# Shaping a nanobody against a Paenibacillus sigma factor

A histidine, able both to hydrogen-bond and to pack with its ring, stands out among the leucines and charged residues of this helical site. It belongs to our target, an ECF-subfamily RNA polymerase sigma-70 factor from Paenibacillus.

Target sequence: MKGTAVPSEKNEMRDASKSLSFGEKTEILKRYEAFSYQIAHYLLQEERAAQSAAEGALLELYRSEEFFRLTAIQKGEYVRKVSMKHALLVRRQADTSRMRA

Starting nanobody: QVQLQESGGGLVQAGGSLRLSCAASGTDISYKPMGWYRQAPGKEREFVAAITSTGVTVYADSVKGRFTISRDNAKNTVYLQMNSLKPEDTAVYYCAVIRLRYSFTLAADYWGQGTQVTVSS

In silico complex, binder last:
Amino acid sequence: MKGTAVPSEKNEMRDASKSLSFGEKTEILKRYEAFSYQIAHYLLQEERAAQSAAEGALLELYRSEEFFRLTAIQKGEYVRKVSMKHALLVRRQADTSRMRA
Amino acid sequence: QVQLQESGGGLVQAGGSLRLSCAASGTDISYKPMGWYRQAPGKEREFVAAITSTGVTVYADSVKGRFTISRDNAKNTVYLQMNSLKPEDTAVYYCAVIRLRYSFTLAADYWGQGTQVTVSS
Repeated sequence: MKGTAVPSEKNEMRDASKSLSFGEKTEILKRYEAFSYQIAHYLLQEERAAQSAAEGALLELYRSEEFFRLTAIQKGEYVRKVSMKHALLVRRQADTSRMRA
Repeated sequence: QVQLQESGGGLVQAGGSLRLSCAASGTDISYKPMGWYRQAPGKEREFVAAITSTGVTVYADSVKGRFTISRDNAKNTVYLQMNSLKPEDTAVYYCAVIRLRYSFTLAADYWGQGTQVTVSS
């Protein structure tokens, strides 16, 4: 159970009137990389598929202004939801490819 | 071996449209991010667009709103729809299998041979 914890920073909530730079966003997303991968891997049980899902999830999070306004706890839950969504998408795409192959 | 074959390039008047295709063989692109790059004469190769395996897209600022990247995993093919073309879009366009890094710096694992797009004024 004592594995990688959900990223939780006790950073102050950023002012909603102030947008983050590219570098600030990517630094935040790096903190969630392992967590996103772990969620996807739990669901897919395959490394390449999990990496694929995590890539999609993190890019979606990068594009979401809402995500960056959340507290650290809220960010963790948001990452979980988005990562699960992308894992499902990867699985569906794999099923479609296998059926046509 | 991995091969990427672009097609659909040509000569088009400014304001026109083209659709590029990139057919992959030797690898299944279903789990791979894919991208388009371009290189104008005398310039460095530059990023145009990328799409993840799950359909999330990113575009260079110079093409946002005009270009659309898409993929058809069943056909192992990636597309670039180019609308409202400008003379500055003139370049050789390359398809690539990429890795999307968290710094959003892109690294290509494989390149296609390229297809020429020429936009006349």

Every structure and binding effect here is a model's presumably reasonable guess, not a measurement. Numbering runs sequentially along each chain, without an antibody scheme. Each candidate makes replacements in the baseline, the best binder so far.

## 1. Candidate T54P

Does the T54P variant hold the target more tightly? Seemingly not; its predicted grip loosens. In the CDR2 loop, binder T54 hydrogen-bonds to target H86 and rests against H86 and L89. With proline, the model finds no reliable placement, perhaps because proline lacks the hydroxyl and constrains the backbone.

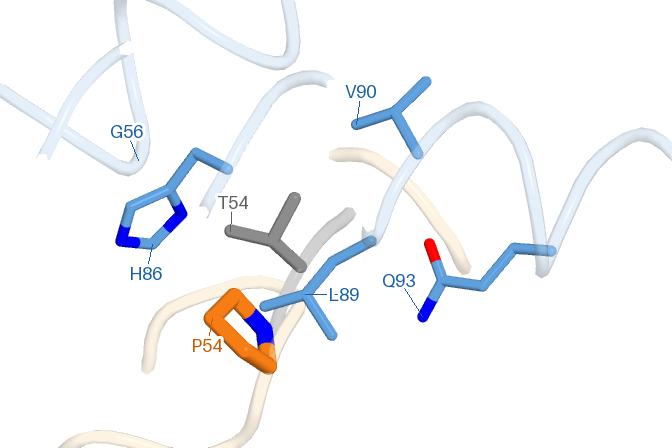
T54P near target H86 and L89, with the old side chain gray, the new one orange and target residues blue. The close-ups each come from a single predicted structure, whose polar contacts are dashed; the description keeps to bonds found in a majority of the models.

## 2. Candidate T52S

Will the target be bound less tightly after T52S? No, more tightly, the model predicts. This CDR2 threonine lies against target G56 and L59, which serine only grazes. The binder shifts and sheds some packing elsewhere, so the contacts do not explain the gain. T52S enters the baseline.

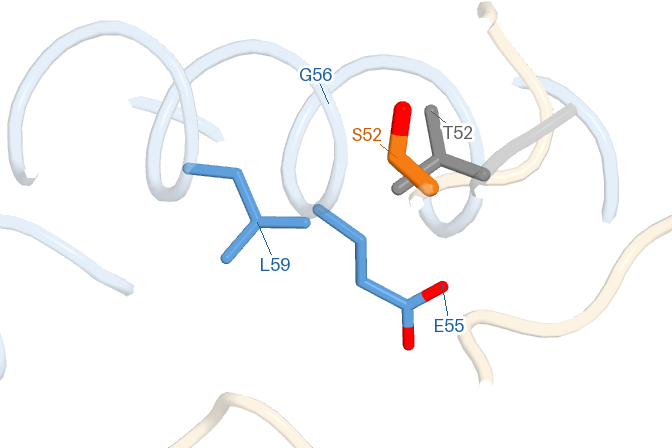
T52S beside target E55, G56 and L59.

## 3. Candidate S52Q with Y102R

How do S52Q and Y102R affect the thermodynamic favourability of binding? It falls sharply in the prediction. Binder S52 only brushes target G56 and L59, as Y102 in CDR3 does target T26 and K30, yet no convincing complex remains. Glutamine may crowd the helix, or arginine may repel K30; we cannot separate them.

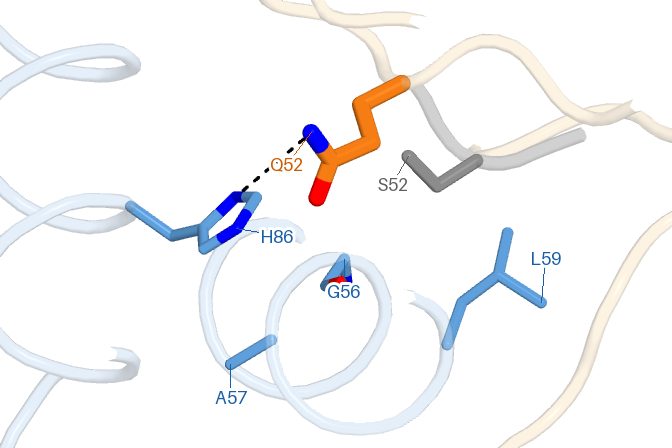
S52Q near target G56, L59 and H86.

## 4. Candidate I98L with T105F

Does the variant with I98L and T105F hold on more tightly? Seemingly yes, as modelled. In CDR3, position 98 makes no lasting contact either way. Binder T105 meets only target F22, whereas phenylalanine also reaches T26, L29, L58 and Y62, partly taking over from binder F104 as the pose shifts. Covering this largely hydrophobic patch plausibly helps, though neither replacement is tested alone. Both carry forward.

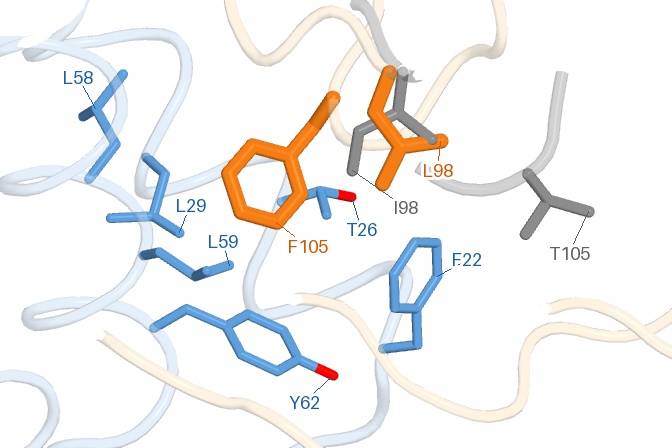
T105F and I98L with target F22, L29, L58 and Y62, the old binder overlaid on the new pose.

## 5. Candidate V56D

Will V56D leave the target less tightly bound? Yes, far less, by prediction. Binder V56 in CDR2 nestles against target L59, E60 and R63, while the aspartate variant cannot be placed with confidence. A carboxylate probably sits poorly beside a leucine and a glutamate, despite the nearby arginine.

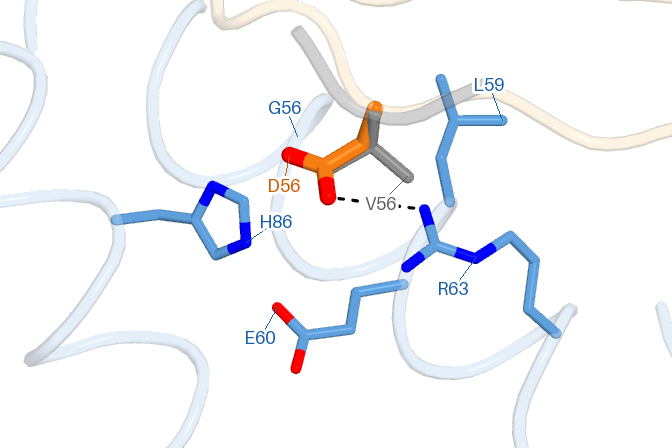
V56D among target L59, E60 and R63.

## 6. Candidate I51Y

What does I51Y do to the computed favourability of binding? It goes down. Either residue at this CDR2 position merely skims target L59, so the effect is probably indirect. The binder moves, gaining some contacts but losing others, including the hydrogen bond from its S53 to target S52.

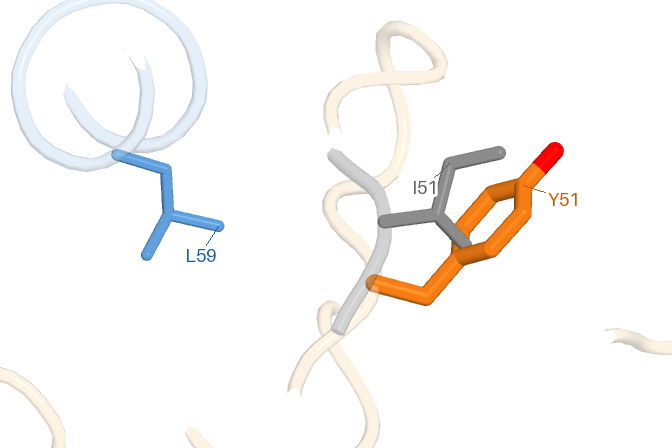
I51Y with target L59.

## 7. Candidate V58N with L100N

Do V58N and L100N tighten the hold? Seemingly not; the modelled grip loosens greatly. Binder V58 in CDR2 touches target L59 and Y62, and L100 in CDR3 touches target E55 and L59. With both asparagines, no dependable pose emerges. Losing nonpolar cover around L59 is a likely cause, though either replacement could be responsible.

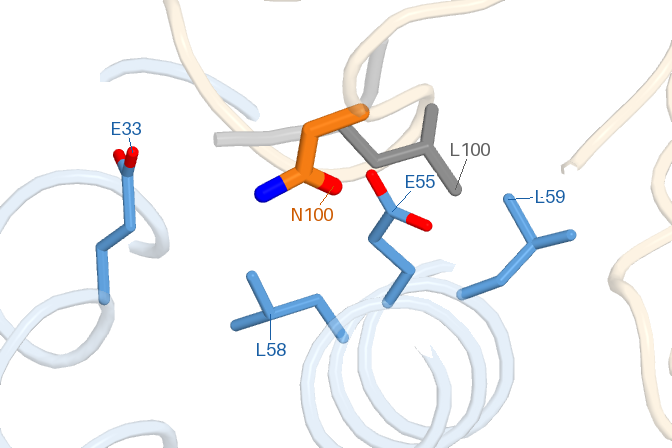
L100N overlaid on the earlier pose, near target E55, L58 and L59.

## 8. Candidate L100F with L106G

Is the target bound less tightly after L100F and L106G? Yes, much less, the model suggests. In CDR3, the new ring keeps target E55 and reaches Q51, A54 and L58, but leaves L59. Glycine gives up binder L106's faint touch on L59 and may slacken the loop. Touching more residues evidently guarantees nothing.

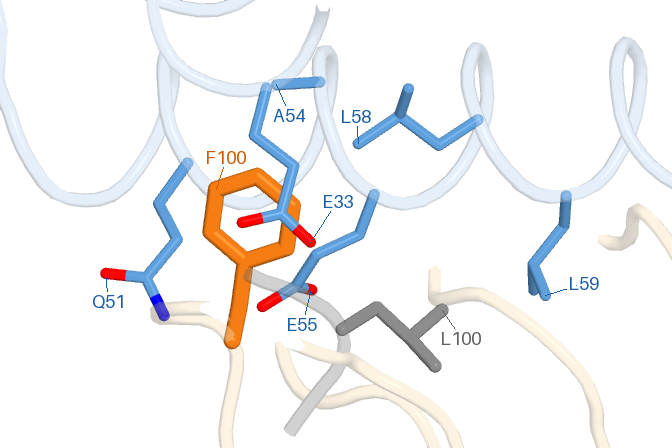
L100F among target Q51, A54, E55 and L58.

## 9. Candidate P33L

How does the favourability of binding respond to P33L? It is predicted to rise. In CDR1, both proline and leucine lean on target E55. The binder resettles, bringing its V56 onto target G56 and its F104 onto target T26 and L29, while its F105 leaves target Y62. The benefit may lie in this overall seating. P33L joins the baseline.

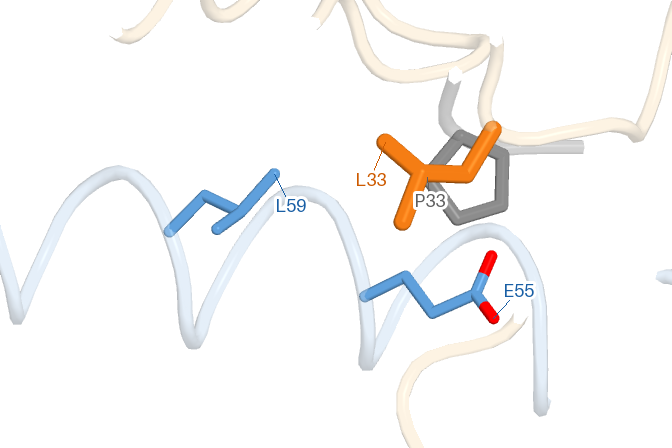
P33L beside target E55 and L59.

## 10. Candidate S53E

Does the S53E variant grip more firmly? Seemingly not; its computed hold is far weaker. Binder S53 in CDR2 hydrogen-bonds to target S52 and has a backbone hydrogen bond with target Q93. Glutamate keeps the former and reaches target V90, but loses the Q93 bond. Its charge may be costly to bury.

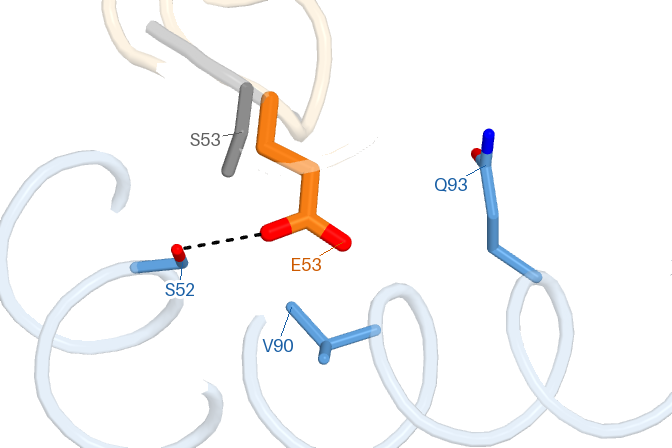
S53E with target S52, V90 and Q93.

## 11. Candidate L33F

Will binding be looser after L33F? Yes, far looser in the model. The ring lies on target L59 instead of E55, and backbone hydrogen bonds vanish between binder Y31 and target S52 and between binder L100 and target E55. The extra bulk seems to unseat the binder.

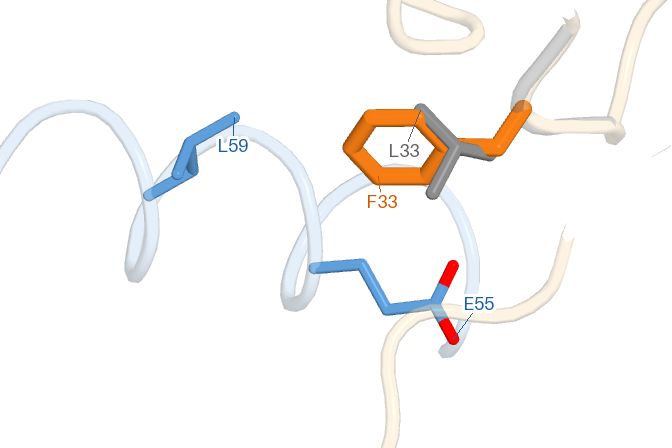
L33F near target E55 and L59, the old binder overlaid on the new pose.

## 12. Candidate S53D

How is the favourability of binding affected by S53D? The prediction is a steep drop. Like glutamate, aspartate keeps the bond to target S52, loses that to Q93 and shifts the pose. Since both lengths fare badly, the charge itself is suspect, although both also outsize serine.

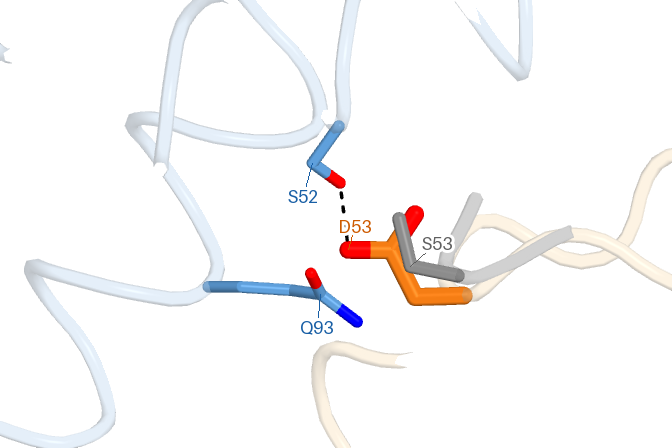
S53D with target S52 and Q93.

## 13. Candidate V58I with F104L

Does the variant with V58I and F104L hold on more tightly? Seemingly not; its predicted grip stays similar. Isoleucine keeps target R63 and adds L59. In CDR3, leucine keeps target T26, L29 and Y62, but loses L58, L59 and a backbone hydrogen bond with E33. The effects may cancel or both be small. The baseline stays.

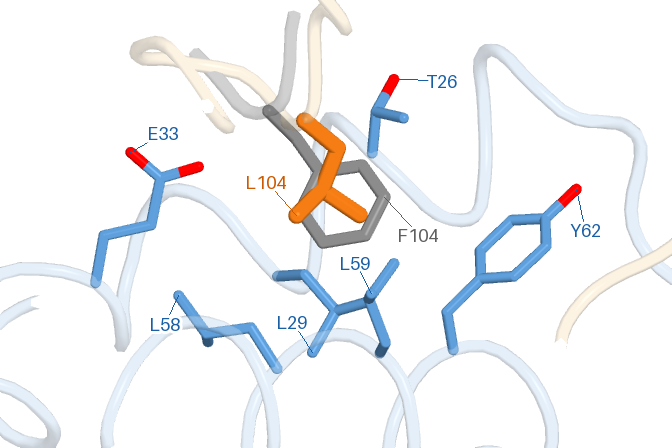
F104L among target T26, L29, L58, L59 and Y62.

## 14. Candidate L100F

Will the target be bound less tightly after L100F alone? Yes, as computed. Phenylalanine adds target L59 to leucine's contacts with E55 and L58, but the backbone hydrogen bond with E55 disappears, as does binder F104's with target E33. The added packing apparently cannot repay those losses.

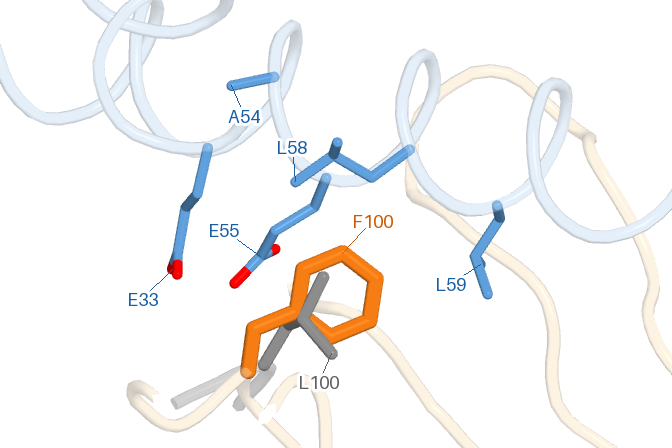
L100F near target E33, E55, L58 and L59.

## 15. Candidate T54I with S103R

What happens to the favourability of binding with T54I and S103R? It is expected to plunge. Isoleucine rests on target H86, L89 and V90 but cannot make threonine's hydrogen bond to H86. In CDR3, arginine loses serine's backbone bond with target E33 and just grazes the like-charged K30. Either loss could matter.

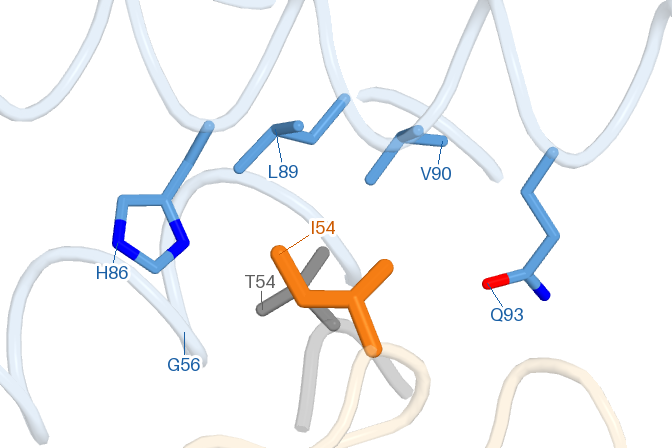
T54I beside target H86, L89 and V90.

## 16. Candidate L33H

Does L33H give a tighter hold? Seemingly not; the modelled grip weakens severely. Leucine's contact with target E55 gives way to a complex too uncertain to interpret. Taken with phenylalanine, this suggests that aromatic rings fit poorly here.

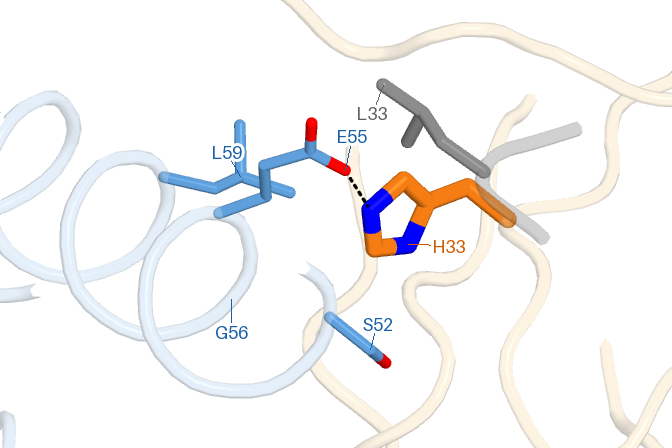
L33H near target S52, E55 and L59.

## What this target wants

The best design carries P33L, T52S, I98L and T105F. It is predicted to bind far better than the start, with a confidently modelled interface.

Final sequence: QVQLQESGGGLVQAGGSLRLSCAASGTDISYKLMGWYRQAPGKEREFVAAISSTGVTVYADSVKGRFTISRDNAKNTVYLQMNSLKPEDTAVYYCAVLRLRYSFFLAADYWGQGTQVTVSS

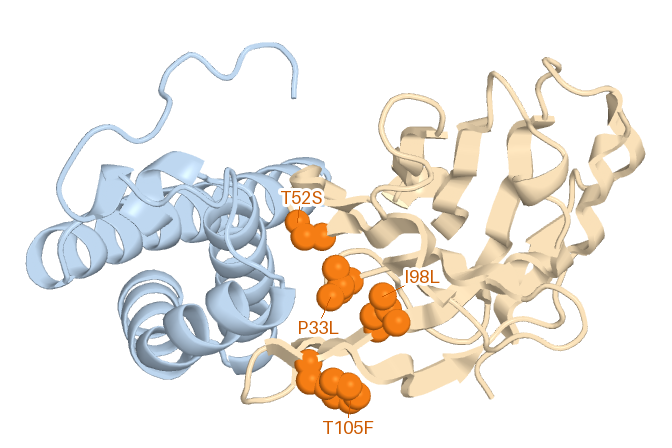
The final complex, with the target pale blue, the binder pale orange and side chains that differ from the start as orange spheres.

So what do the predictions favour? In CDR2, they favour small, neutral polar residues: serine at 52, S53 bonding to target S52 and Q93, and T54 bonding to target H86. Beside them, nonpolar V56 covers target G56, L59 and E60, while binder T57 and V58 meet target R63.

In CDR1, Y31 lies against target R48 and V90, and leucine is the best residue tried at 33, against target E55. In CDR3, the predictions favour leucine at 100 and hydrophobic bulk at 104 and 105. Binder F104 ends up covering the target patch around L29, L58, L59 and Y62, with backbone hydrogen bonds tying the loop to target E33 and E55.

They disfavour acidic residues at binder positions 53 and 56, proline at 54, and the aromatic replacements tried at 33, 51 and 100. Above all, they argue against buying extra packing at the price of the hydrogen bonds that seat the loops.